The target is a HEPN domain-containing protein from Thermoplasmata: MESDKTEDEKVQEYYNLSLVYLKSAEVSLERGLYEPALFNAIHALELALKSALLKRQPSSWKTHNVGGIFSKLFKSEVNDEDCRRINVILSKYNLPRYPSNYLPDATEIKRDIAFIKRIIYDIIPELIRS

The starting design is an 85-residue minibinder: MKKKKDKKEKFTKKEQKELLELLKELAKVAKKMLKLAKLDGNKNYEDARKFYKKVKKLVKKGNVSFDEYLEIFAEQRKIYRKVFN

A model of the two together, with the target as the first chain:
């Protein structure tokens, strides 16, 4: 029997971990370590989306397709372009990793991290507000 | 655009400080990951616990090579997938 009293605590802890990952991504970006920055930011995004899933529909948060489920559950709250861009960004993480010529350039990474920051700071808090 | 760093034996004091800062951020990640794994009753709790202890030891050492950072970063990605996927 799980403890139901911890559900809001879990939502907040997933969101808090997303913020820690995002900070780690920013520190990496400042040092020009673009690959670590990108992967940490992608993890941050995934964790923030999971917090929203856990809040809205607890049975869905363990999905491997967090972007797709998020888009389905929050289509009335998050515009289609943001949902589409979330899924484009998450798909980059699933590609096989090859020598550096397969990584996005620094400009694209910075742009993606800025978008991830907007989702985490401006969108997700509204979706997990008690 | 900064190129991917080649392995070099000589690091400036500034570079060592920056790598330690990255490692300290990773320790914060590891600590919160462990807290969440415990809260979830996650079957991979021990993996998260061992990882956190490993990162703490590196932070306590007070210096880190670039190779050591890359290894611990790669390990963090593996633990993340075990705990959250």
């Amino acid at each position: 029997m799980e403890s139901d009293k911890t559900e809001d605590e879990k939502v907040q802890e997933y969101y808090n971990l997303s913020l820690v990952y995002l900070k780690s991504a920013e520190v990496s970006l400042e040092r020009g370590l673009y690959e670590p920055a990108l992967f940490n930011a992608i993890h941050a995004l995934e964790l923030a989306l999971k917090s929203a899933l856990l809040k809205r529909q607890p049975s869905s948060w363990k999905t491997h397709n967090v972007g797709g489920i998020f888009s389905k559950l929050f289509k009335s709250e998050v515009n289609d372009e943001d949902c589409r861009r979330i899924n484009v960004i998450l798909s980059k993480y699933n590609l096989p990793r090859y020598p550096s010529n397969y990584l996005p350039d620094a400009t694209e990474i910075k742009r993606d991290i800025a978008f991830i920051k907007r989702i985490i700071y401006d969108i997700i808090p509204e979706l997990i507000r008690s | 655009m900064k190129k991917k760093k080649d392995k070099k034996e000589k690091f400036t004091k500034k570079e060592q400080k920056e790598l330690l800062e990255l490692l300290k951020e990773l320790a914060k990640v590891a600590k919160k990951m462990l807290k969440l794994a415990k809260l979830d009753g996650n079957k991979n709790y021990e993996d998260a616990r061992k990882f956190y202890k490993k990162v703490k030891k590196l932070v306590k050492k007070g210096n880190v090579s670039f190779d050591e950072y890359l290894e611990i970063f790669a390990e963090q990605r593996k633990i993340y997938r075990k705990v959250f996927n």

The site is largely helical. Binder helix 1 runs along the target from Glu9 to Leu33, placing Leu22 against target Val27 and Ser28, Val29 against target Val20 and Tyr21, and Leu36 against target Glu13 and Tyr14. Binder helix 3 and the loop after it cover a neighboring strip, from target Leu33 and Pro36 to His43, Glu46, Leu47 and Lys50. All structures and binding effects described here are computed, not measured. Each mutant is made from the best design so far and compared with it.

One would expect the Lys2Ser/Phe73Tyr mutant to bind more tightly than the starting design. In helix 3, Phe73 rests on target Pro36 and Phe39. Tyrosine keeps the proline contact and trades the other for a hydrogen bond to the backbone of target Glu35. Position 2 makes no lasting contact with either side chain, so the new hydroxyl is the likelier cause, though it is not tested alone. Both mutations are carried forward.

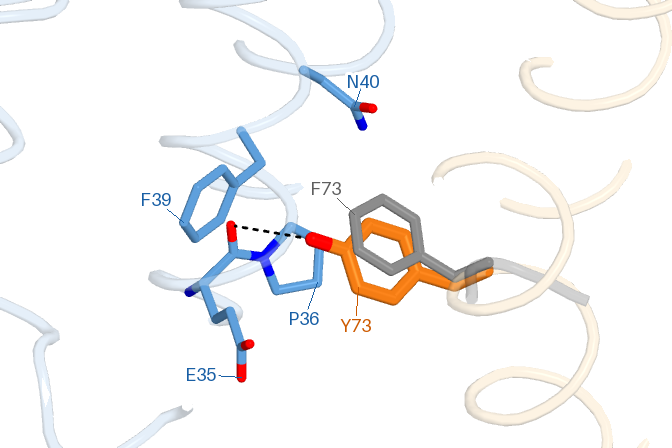
Phe73Tyr beside target Glu35, Pro36 and Phe39, with the old side chain gray, the new one orange and target residues blue. Each close-up shows one of several predicted models, with close polar atoms joined by dashes; the text counts only contacts that most of the models share.

The predicted effect of Arg77Trp/Arg81Ile on binding is a large reduction. These helix 3 arginines form salt bridges with target Glu35 and Glu46, respectively, and Arg81 also hydrogen bonds to target Asn94. Tryptophan instead lies against target His43 and Leu95, while isoleucine only grazes that leucine. The nonpolar contacts apparently fail to make up for losing both charge pairs.

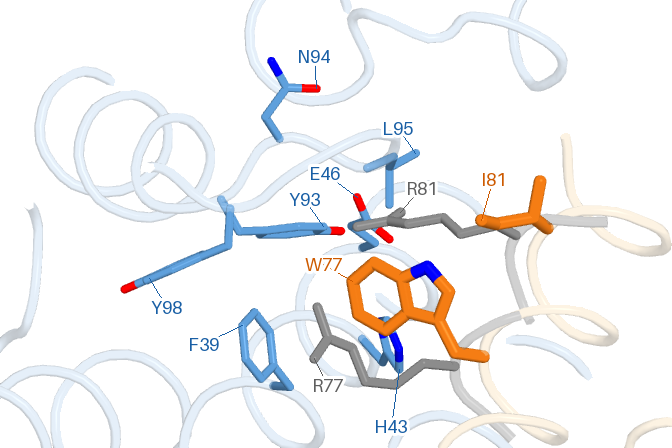
Arg77Trp/Arg81Ile near target Phe39, His43, Glu46, Asn94 and Leu95.

The model suggests that Gln76Glu/Arg81Ile leaves affinity about where it was. Glutamate, close to glutamine in shape, keeps the hydrogen bond to target Tyr21. Ile81 gives up the polar links to target Glu46 and Asn94 but meets target Tyr93. Arg81 thus seems replaceable in this setting, which points to Arg77Trp, or the combination, as the source of the preceding loss. Neither mutation is kept.

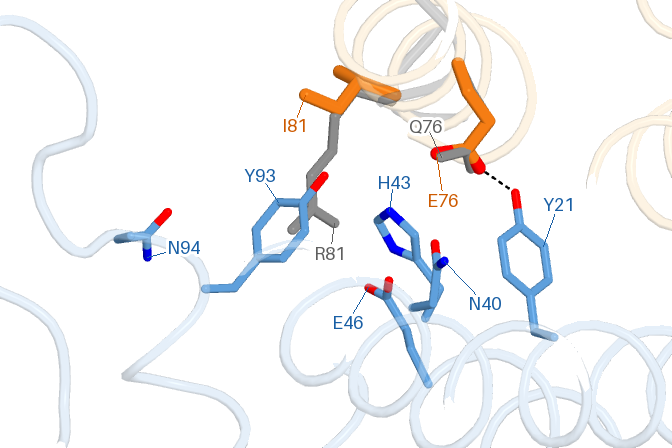
Gln76Glu/Arg81Ile near target Tyr21, Glu46, Tyr93 and Asn94.

In the Glu25Trp/Tyr80Asp/Phe84Ile mutant, predicted binding is greatly diminished. Binder Tyr80 spans target Tyr21, His43, Glu46 and Leu47. The shorter aspartate hydrogen bonds to the first two but loses the others, and brings a negative charge toward the glutamate. Ile84 lacks the phenylalanine's reach to target Tyr14 and Leu17, and position 25 moves from target Ser24 to Lys23 and Val27. Removing two well-seated rings is plausibly costly, but the three effects cannot be separated.

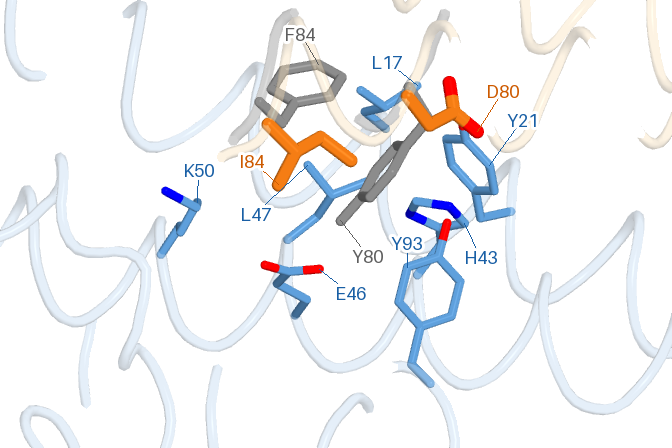
Tyr80Asp and Phe84Ile among target Tyr21, His43, Glu46, Leu47 and Lys50.

The Glu18Val/Phe66Val mutant is expected to bind about as tightly as the best design so far. In helix 1, valine touches target Arg31 as the glutamate does. In helix 3, Val66 no longer holds the phenylalanine's contact with target Leu33, suggesting that this contact at the end of the site matters little here. The mutations are not adopted.

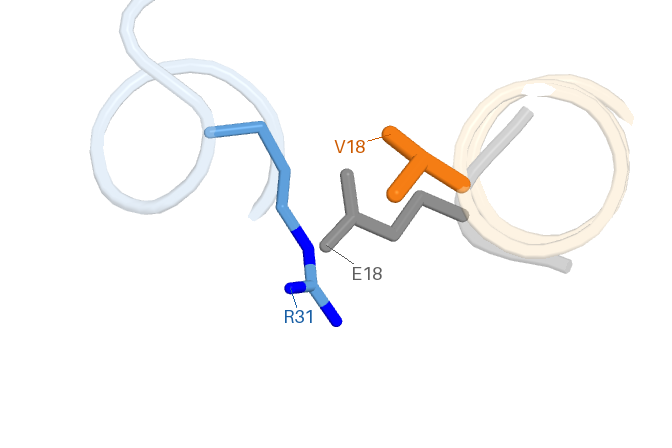
Glu18Val beside target Arg31.

The computed effect of Asp40Asn/Phe84Met on binding is an improvement. Binder Asn40, in helix 1, keeps the hydrogen bond to target Tyr14 but drops the salt bridge to target Lys10. In the terminal loop, Met84 retains the contact with target Leu47 and the backbone hydrogen bond to target Lys50, while leaving target Tyr14 and Leu17. Binder Arg81 also switches from target Glu46 and Asn94 to Tyr93. These changes, mostly losses, do not explain the gain. Both mutations are kept.

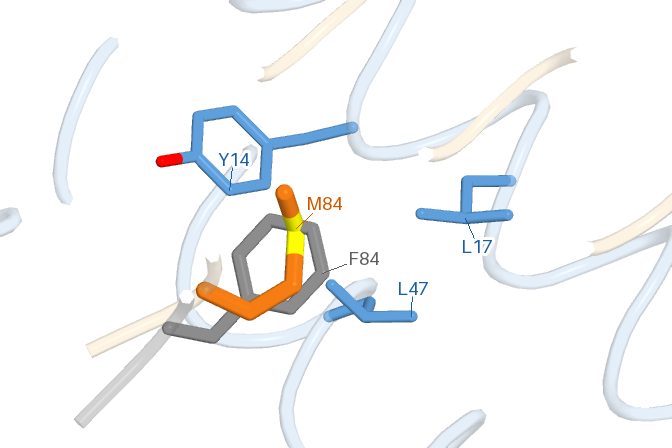
Phe84Met near target Tyr14, Leu17 and Leu47.

The model suggests that Lys28Glu/Lys32Met leaves affinity far lower than before. Position 28 only brushes target Val20 with either side chain. Met32 stays against target Asn16 and Leu17 but loses the lysine's contact with that valine. So small a change hardly accounts for the result, although a more negative helix 1 may be less suited to the region around target Glu13.

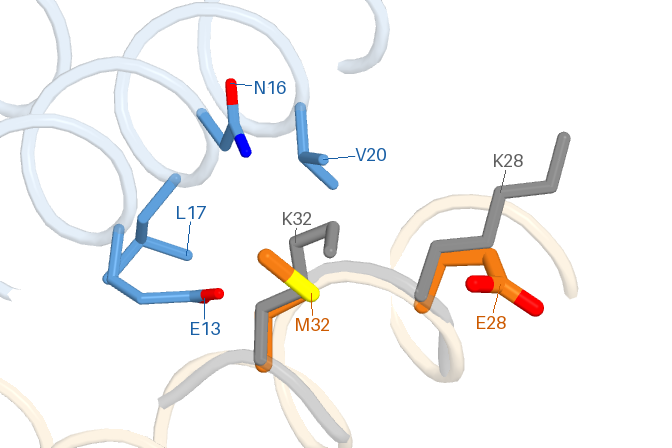
Lys28Glu/Lys32Met opposite target Glu13, Asn16, Leu17 and Val20.

For Leu22Phe/Met33Thr/Lys35Met, modelled binding is sharply diminished. Before mutation, Leu22 sits against target Val27 and Ser28, Met33 lightly touches target Leu17 and Tyr21, and Lys35 forms a salt bridge with target Glu13. The mutant cannot be placed reliably on the target, so its contacts are unknown. Added bulk at position 22 and the missing charge at 35 are both possible causes.

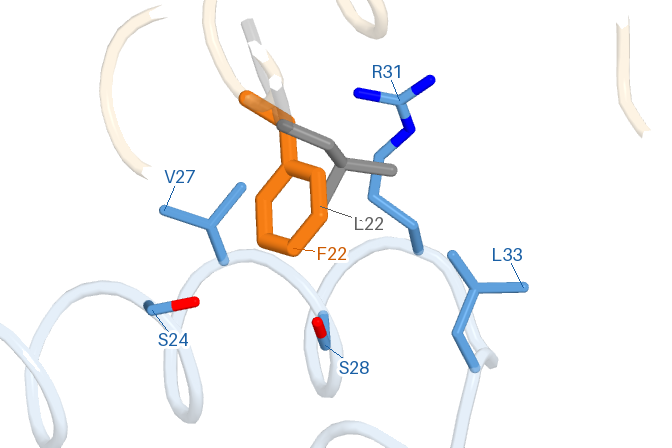
Leu22Phe with target Ser24, Val27, Ser28, Arg31 and Leu33.

One would expect Leu22Phe/Phe66Val to bind much more weakly than the best design so far. Phe22 lies on target Val20, Tyr21 and Ser24, away from the leucine's place at target Val27 and Ser28. The binder shifts, and its Val29 loses target Val20, though Val66 still reaches target Leu33. Since Phe66Val is tolerated in an earlier mutant, the likely problem is a ring too large for the leucine's site.

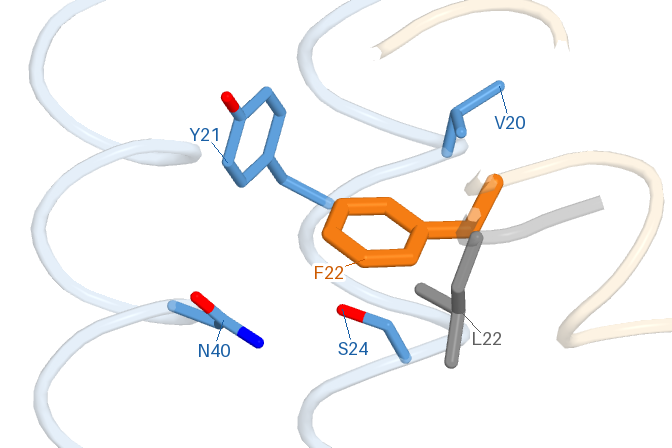
Leu22Phe near target Val20, Tyr21 and Ser24, with the old binder superimposed on the new pose.

The predicted effect of Lys28Glu/Leu36Arg is a large reduction in binding. Binder Leu36 lies against target Glu13 and Tyr14, whereas Lys28 scarcely meets the target. No dependable bound arrangement emerges for the mutant. A long, charged arginine may fit poorly where leucine covers an aromatic ring, but Lys28Glu also appears in an earlier weakened mutant and could share the responsibility.

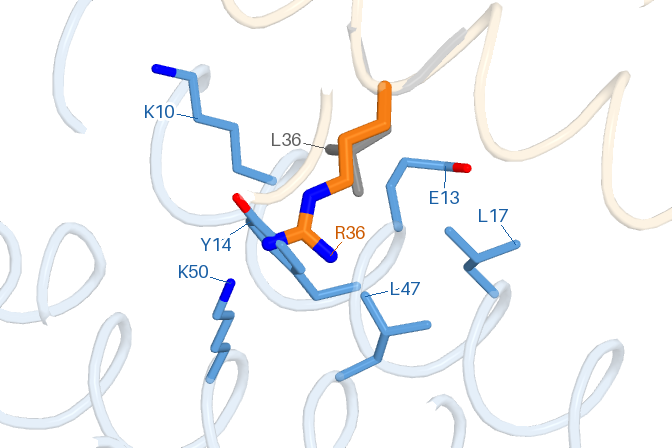
Leu36Arg near target Lys10, Glu13, Tyr14 and Leu17, with the mutant superimposed on the earlier design's pose.

According to the model, Tyr69Gln/Met84Leu leaves affinity much lower than before. In helix 3, Gln69 loses the tyrosine's faint contact with target Ser28 and Leu33. Leu84 leaves target Leu47 to rest on Lys50, and its backbone hydrogen bond moves to target Tyr14. Binder Lys32, Leu36 and Phe66 also lose contacts. Branched leucine may settle less easily here than flexible methionine, though its effect is not isolated.

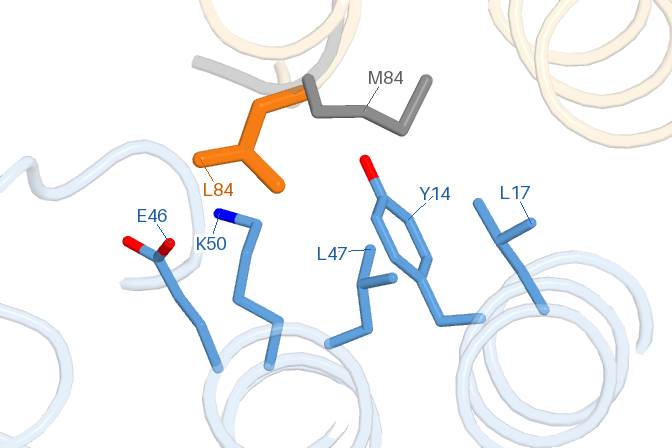
Met84Leu among target Tyr14, Leu47 and Lys50.

In the Lys4Phe/Val29Ile mutant, predicted binding is enhanced. Loop position 4 has no persistent target contact before or after. Ile29 meets target Val20 and Tyr21 just as valine does, and nearby binder Met33 now settles against target Leu17. One extra carbon probably fills this hydrophobic patch more fully, although a contribution from Phe4 cannot be excluded. Both mutations are carried forward.

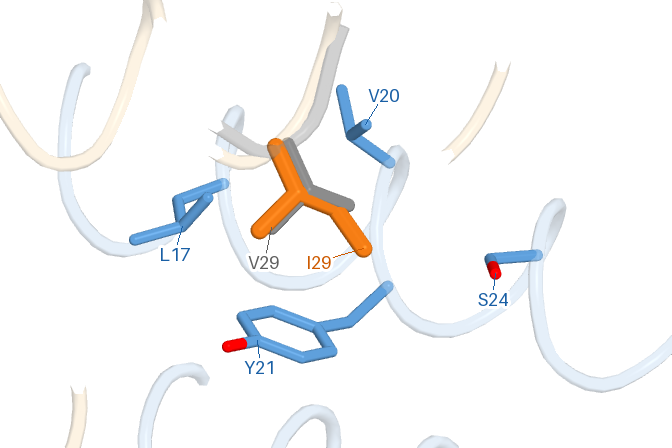
Val29Ile facing target Leu17, Val20, Tyr21 and Ser24.

The Met1Ile/Leu22Phe mutant is expected to bind far more weakly. Ile1 gains a contact with target Pro36, but Phe22 loses target Val27 and only skims Ser28. Salt bridges from binder Glu18 to target Arg31 and from binder Lys32 to target Glu13 also disappear. Every mutant containing Leu22Phe fares poorly, whatever accompanies it, which strengthens the inference that the ring does not fit.

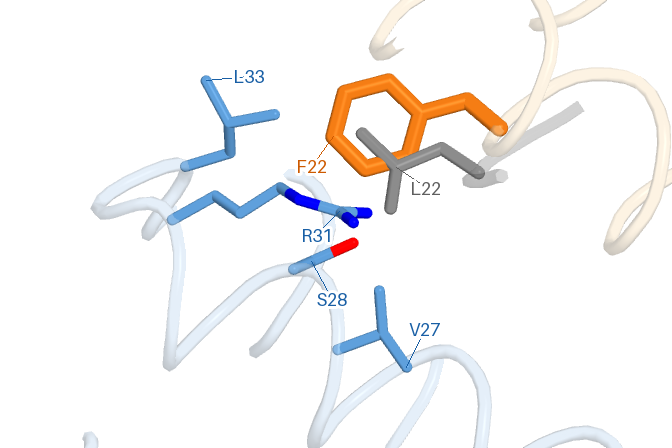
Leu22Phe beside target Val27, Ser28, Arg31 and Leu33.

The computed effect of Ile29Asp/Tyr73Phe on binding is a steep reduction. Ile29 covers target Val20 and Tyr21, and Tyr73 rests on target Pro36, but the mutant yields no trustworthy placement for comparison. Burying a carboxylate against a hydrophobic patch is usually costly, making Asp29 the main suspect. Removing the hydroxyl at position 73 may add to the loss.

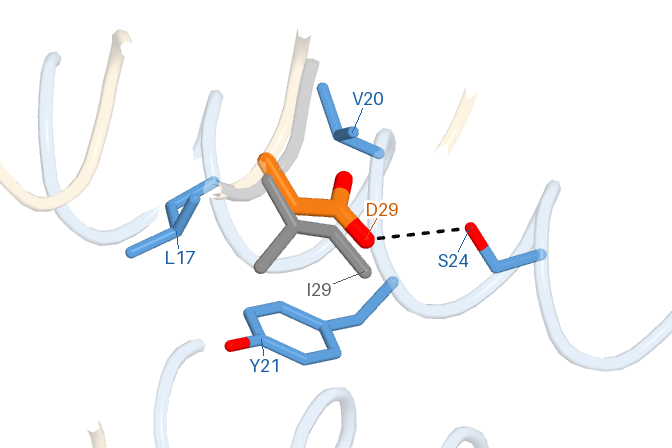
Ile29Asp with target Leu17, Val20, Tyr21 and Ser24.

The model suggests that Lys32Gly/Leu70Met/Tyr80His leaves affinity higher than before. His80 preserves the tyrosine's contacts, including the hydrogen bond to target Glu46, and adds hydrogen bonds to target Tyr21 and His43. Unlike aspartate, it offers both a ring and a hydrogen bond donor, which may suit this partly polar pocket. Met70 reaches target Pro36 and Tyr98, where leucine has no stable contact, and binder Gln76 moves its hydrogen bond from target Tyr21 to target Asn40. These gains seem to outweigh what Gly32 gives up, including the salt bridge to target Glu13. All three mutations are kept.

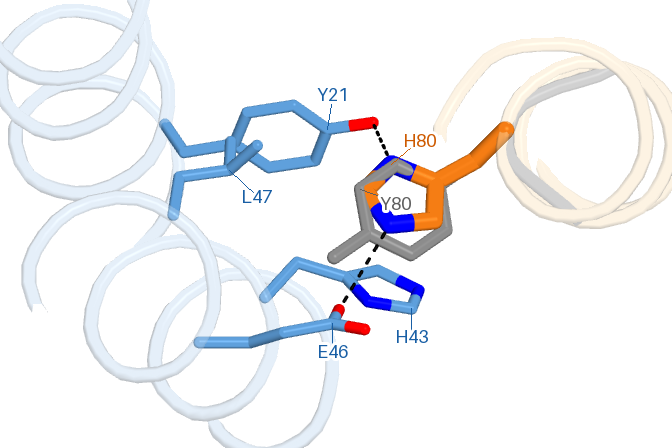
Tyr80His among target Tyr21, His43, Glu46 and Leu47.

With Leu39Gln/Arg77Glu, predicted binding is roughly preserved. Binder Arg77 lies on target Phe39 and Tyr93, close to the like charge of target Arg97. Glutamate turns that repulsion into a salt bridge and hydrogen bonds to target His43. However, binder His80 loses its links to target Glu46 and Leu47, and Gln39 gives up most of the leucine's contact with target Glu9 and Glu13. Gains and losses appear to cancel, and the mutant is set aside.

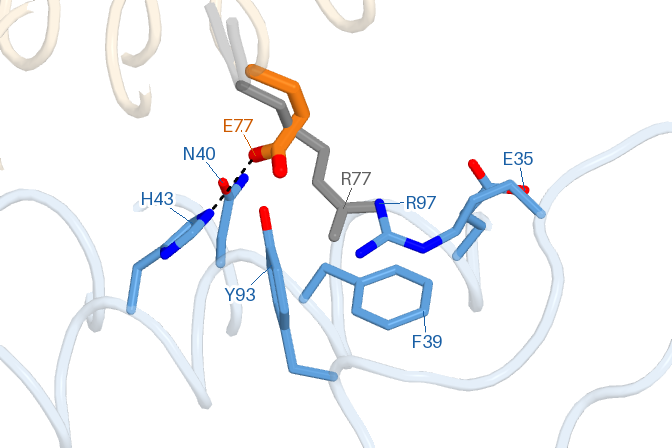
Arg77Glu near target Phe39, His43, Tyr93 and Arg97.

One would expect Glu25Asp/Leu36Phe to bind much more weakly than the best design so far. Asp25 still touches target Ser24, while Phe36 keeps target Tyr14 but loses Glu13. The hydrogen bonds from binder Asn40 to target Tyr14 and from binder His80 to target Glu46 are also lost. The larger ring may disturb the fit around the target tyrosine, though the shorter acid could contribute.

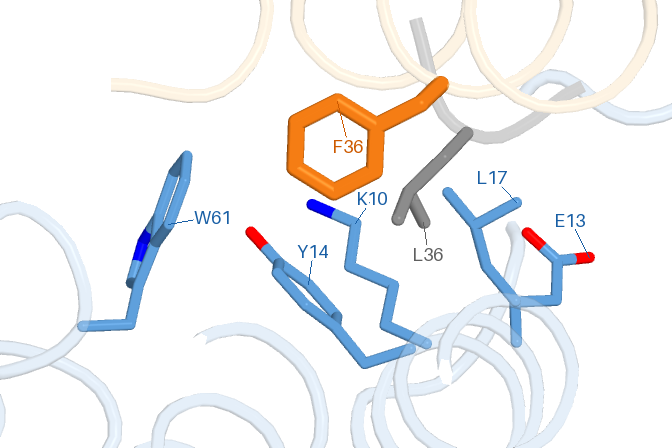
Leu36Phe near target Glu13, Tyr14, Leu17 and Trp61.

The predicted effect of Gly32Ala/Leu36Ala on binding is a reduction. Ala32 makes only glancing contact with target Leu17 and Val20, little more than glycine does. Ala36 is too short to reach target Glu13 and Tyr14, and new contacts from binder Asn40 and Met84 apparently do not compensate. Together with the arginine and phenylalanine mutants, this suggests that position 36 suits a medium-sized aliphatic side chain.

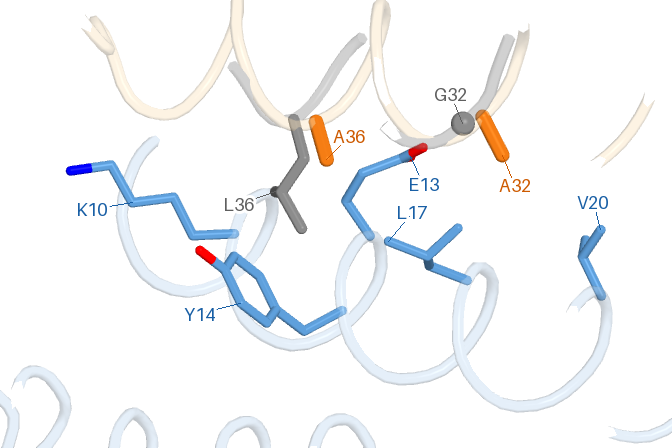
Gly32Ala/Leu36Ala opposite target Glu13, Tyr14, Leu17 and Val20.

The model suggests that Lys28Arg/Gln76Ser leaves affinity essentially unchanged. Position 28, previously just brushing target Val20, stays positive and approaches the like charge of target Lys23. Ser76 loses the hydrogen bond to target Asn40. Binder Arg81 regains its salt bridge with target Glu46, which may offset these changes. Neither mutation is kept.

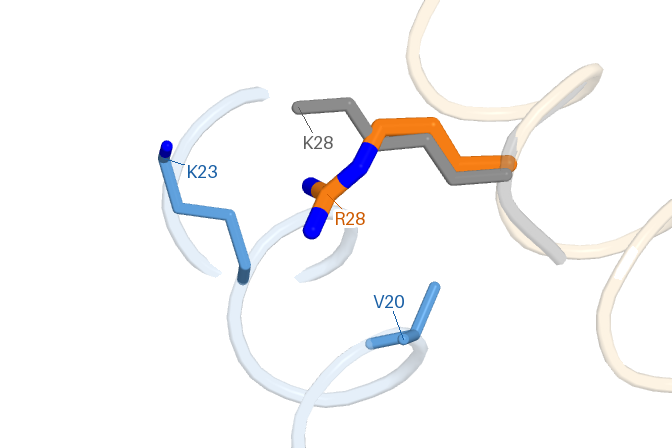
Lys28Arg near target Val20 and Lys23.

The best design overall carries Lys2Ser/Lys4Phe/Val29Ile/Lys32Gly/Asp40Asn/Leu70Met/Phe73Tyr/Tyr80His/Phe84Met. It has a confidently modelled interface and is predicted to bind far better than the starting design. Its sequence is: MSKFKDKKEKFTKKEQKELLELLKELAKIAKGMLKLAKLNGNKNYEDARKFYKKVKKLVKKGNVSFDEYMEIYAEQRKIHRKVMN

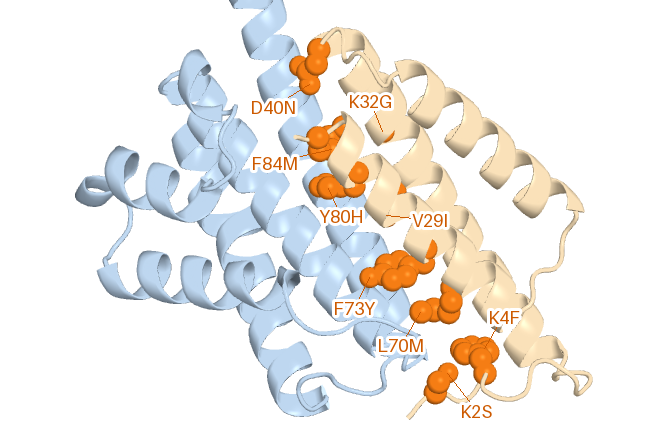
The final complex, with the target pale blue, the binder pale orange and side chains that differ from the start shown as orange spheres.

On binder helix 1, the predictions favor aliphatic side chains of closely matched size: Leu22 against target Val27 and Ser28, Ile29 against target Val20 and Tyr21, and Leu36 against target Glu13 and Tyr14. Beside these, binder Lys35 pairs with target Glu13, and binder Asn40 hydrogen bonds to target Tyr14.

On helix 3 and the following loop, they favor polar rings and flexible hydrophobic side chains. Binder His80 hydrogen bonds within the pocket of target Tyr21, His43 and Glu46, binder Tyr73 and Met70 cover target Pro36, and binder Met84 rests on target Leu47 with its backbone bonded to target Lys50. Binder positions 18, 66, 76 and 81 appear more forgiving, and position 77 can accept either charge.

The predictions argue against phenylalanine at binder position 22, aspartate at 29 or 80, and arginine, phenylalanine or alanine at 36. They also disfavor mutants with glutamate at 28, a branched aliphatic residue at 84, or nonpolar residues at both 77 and 81. Because the mutations are made in groups, each of these preferences remains an inference.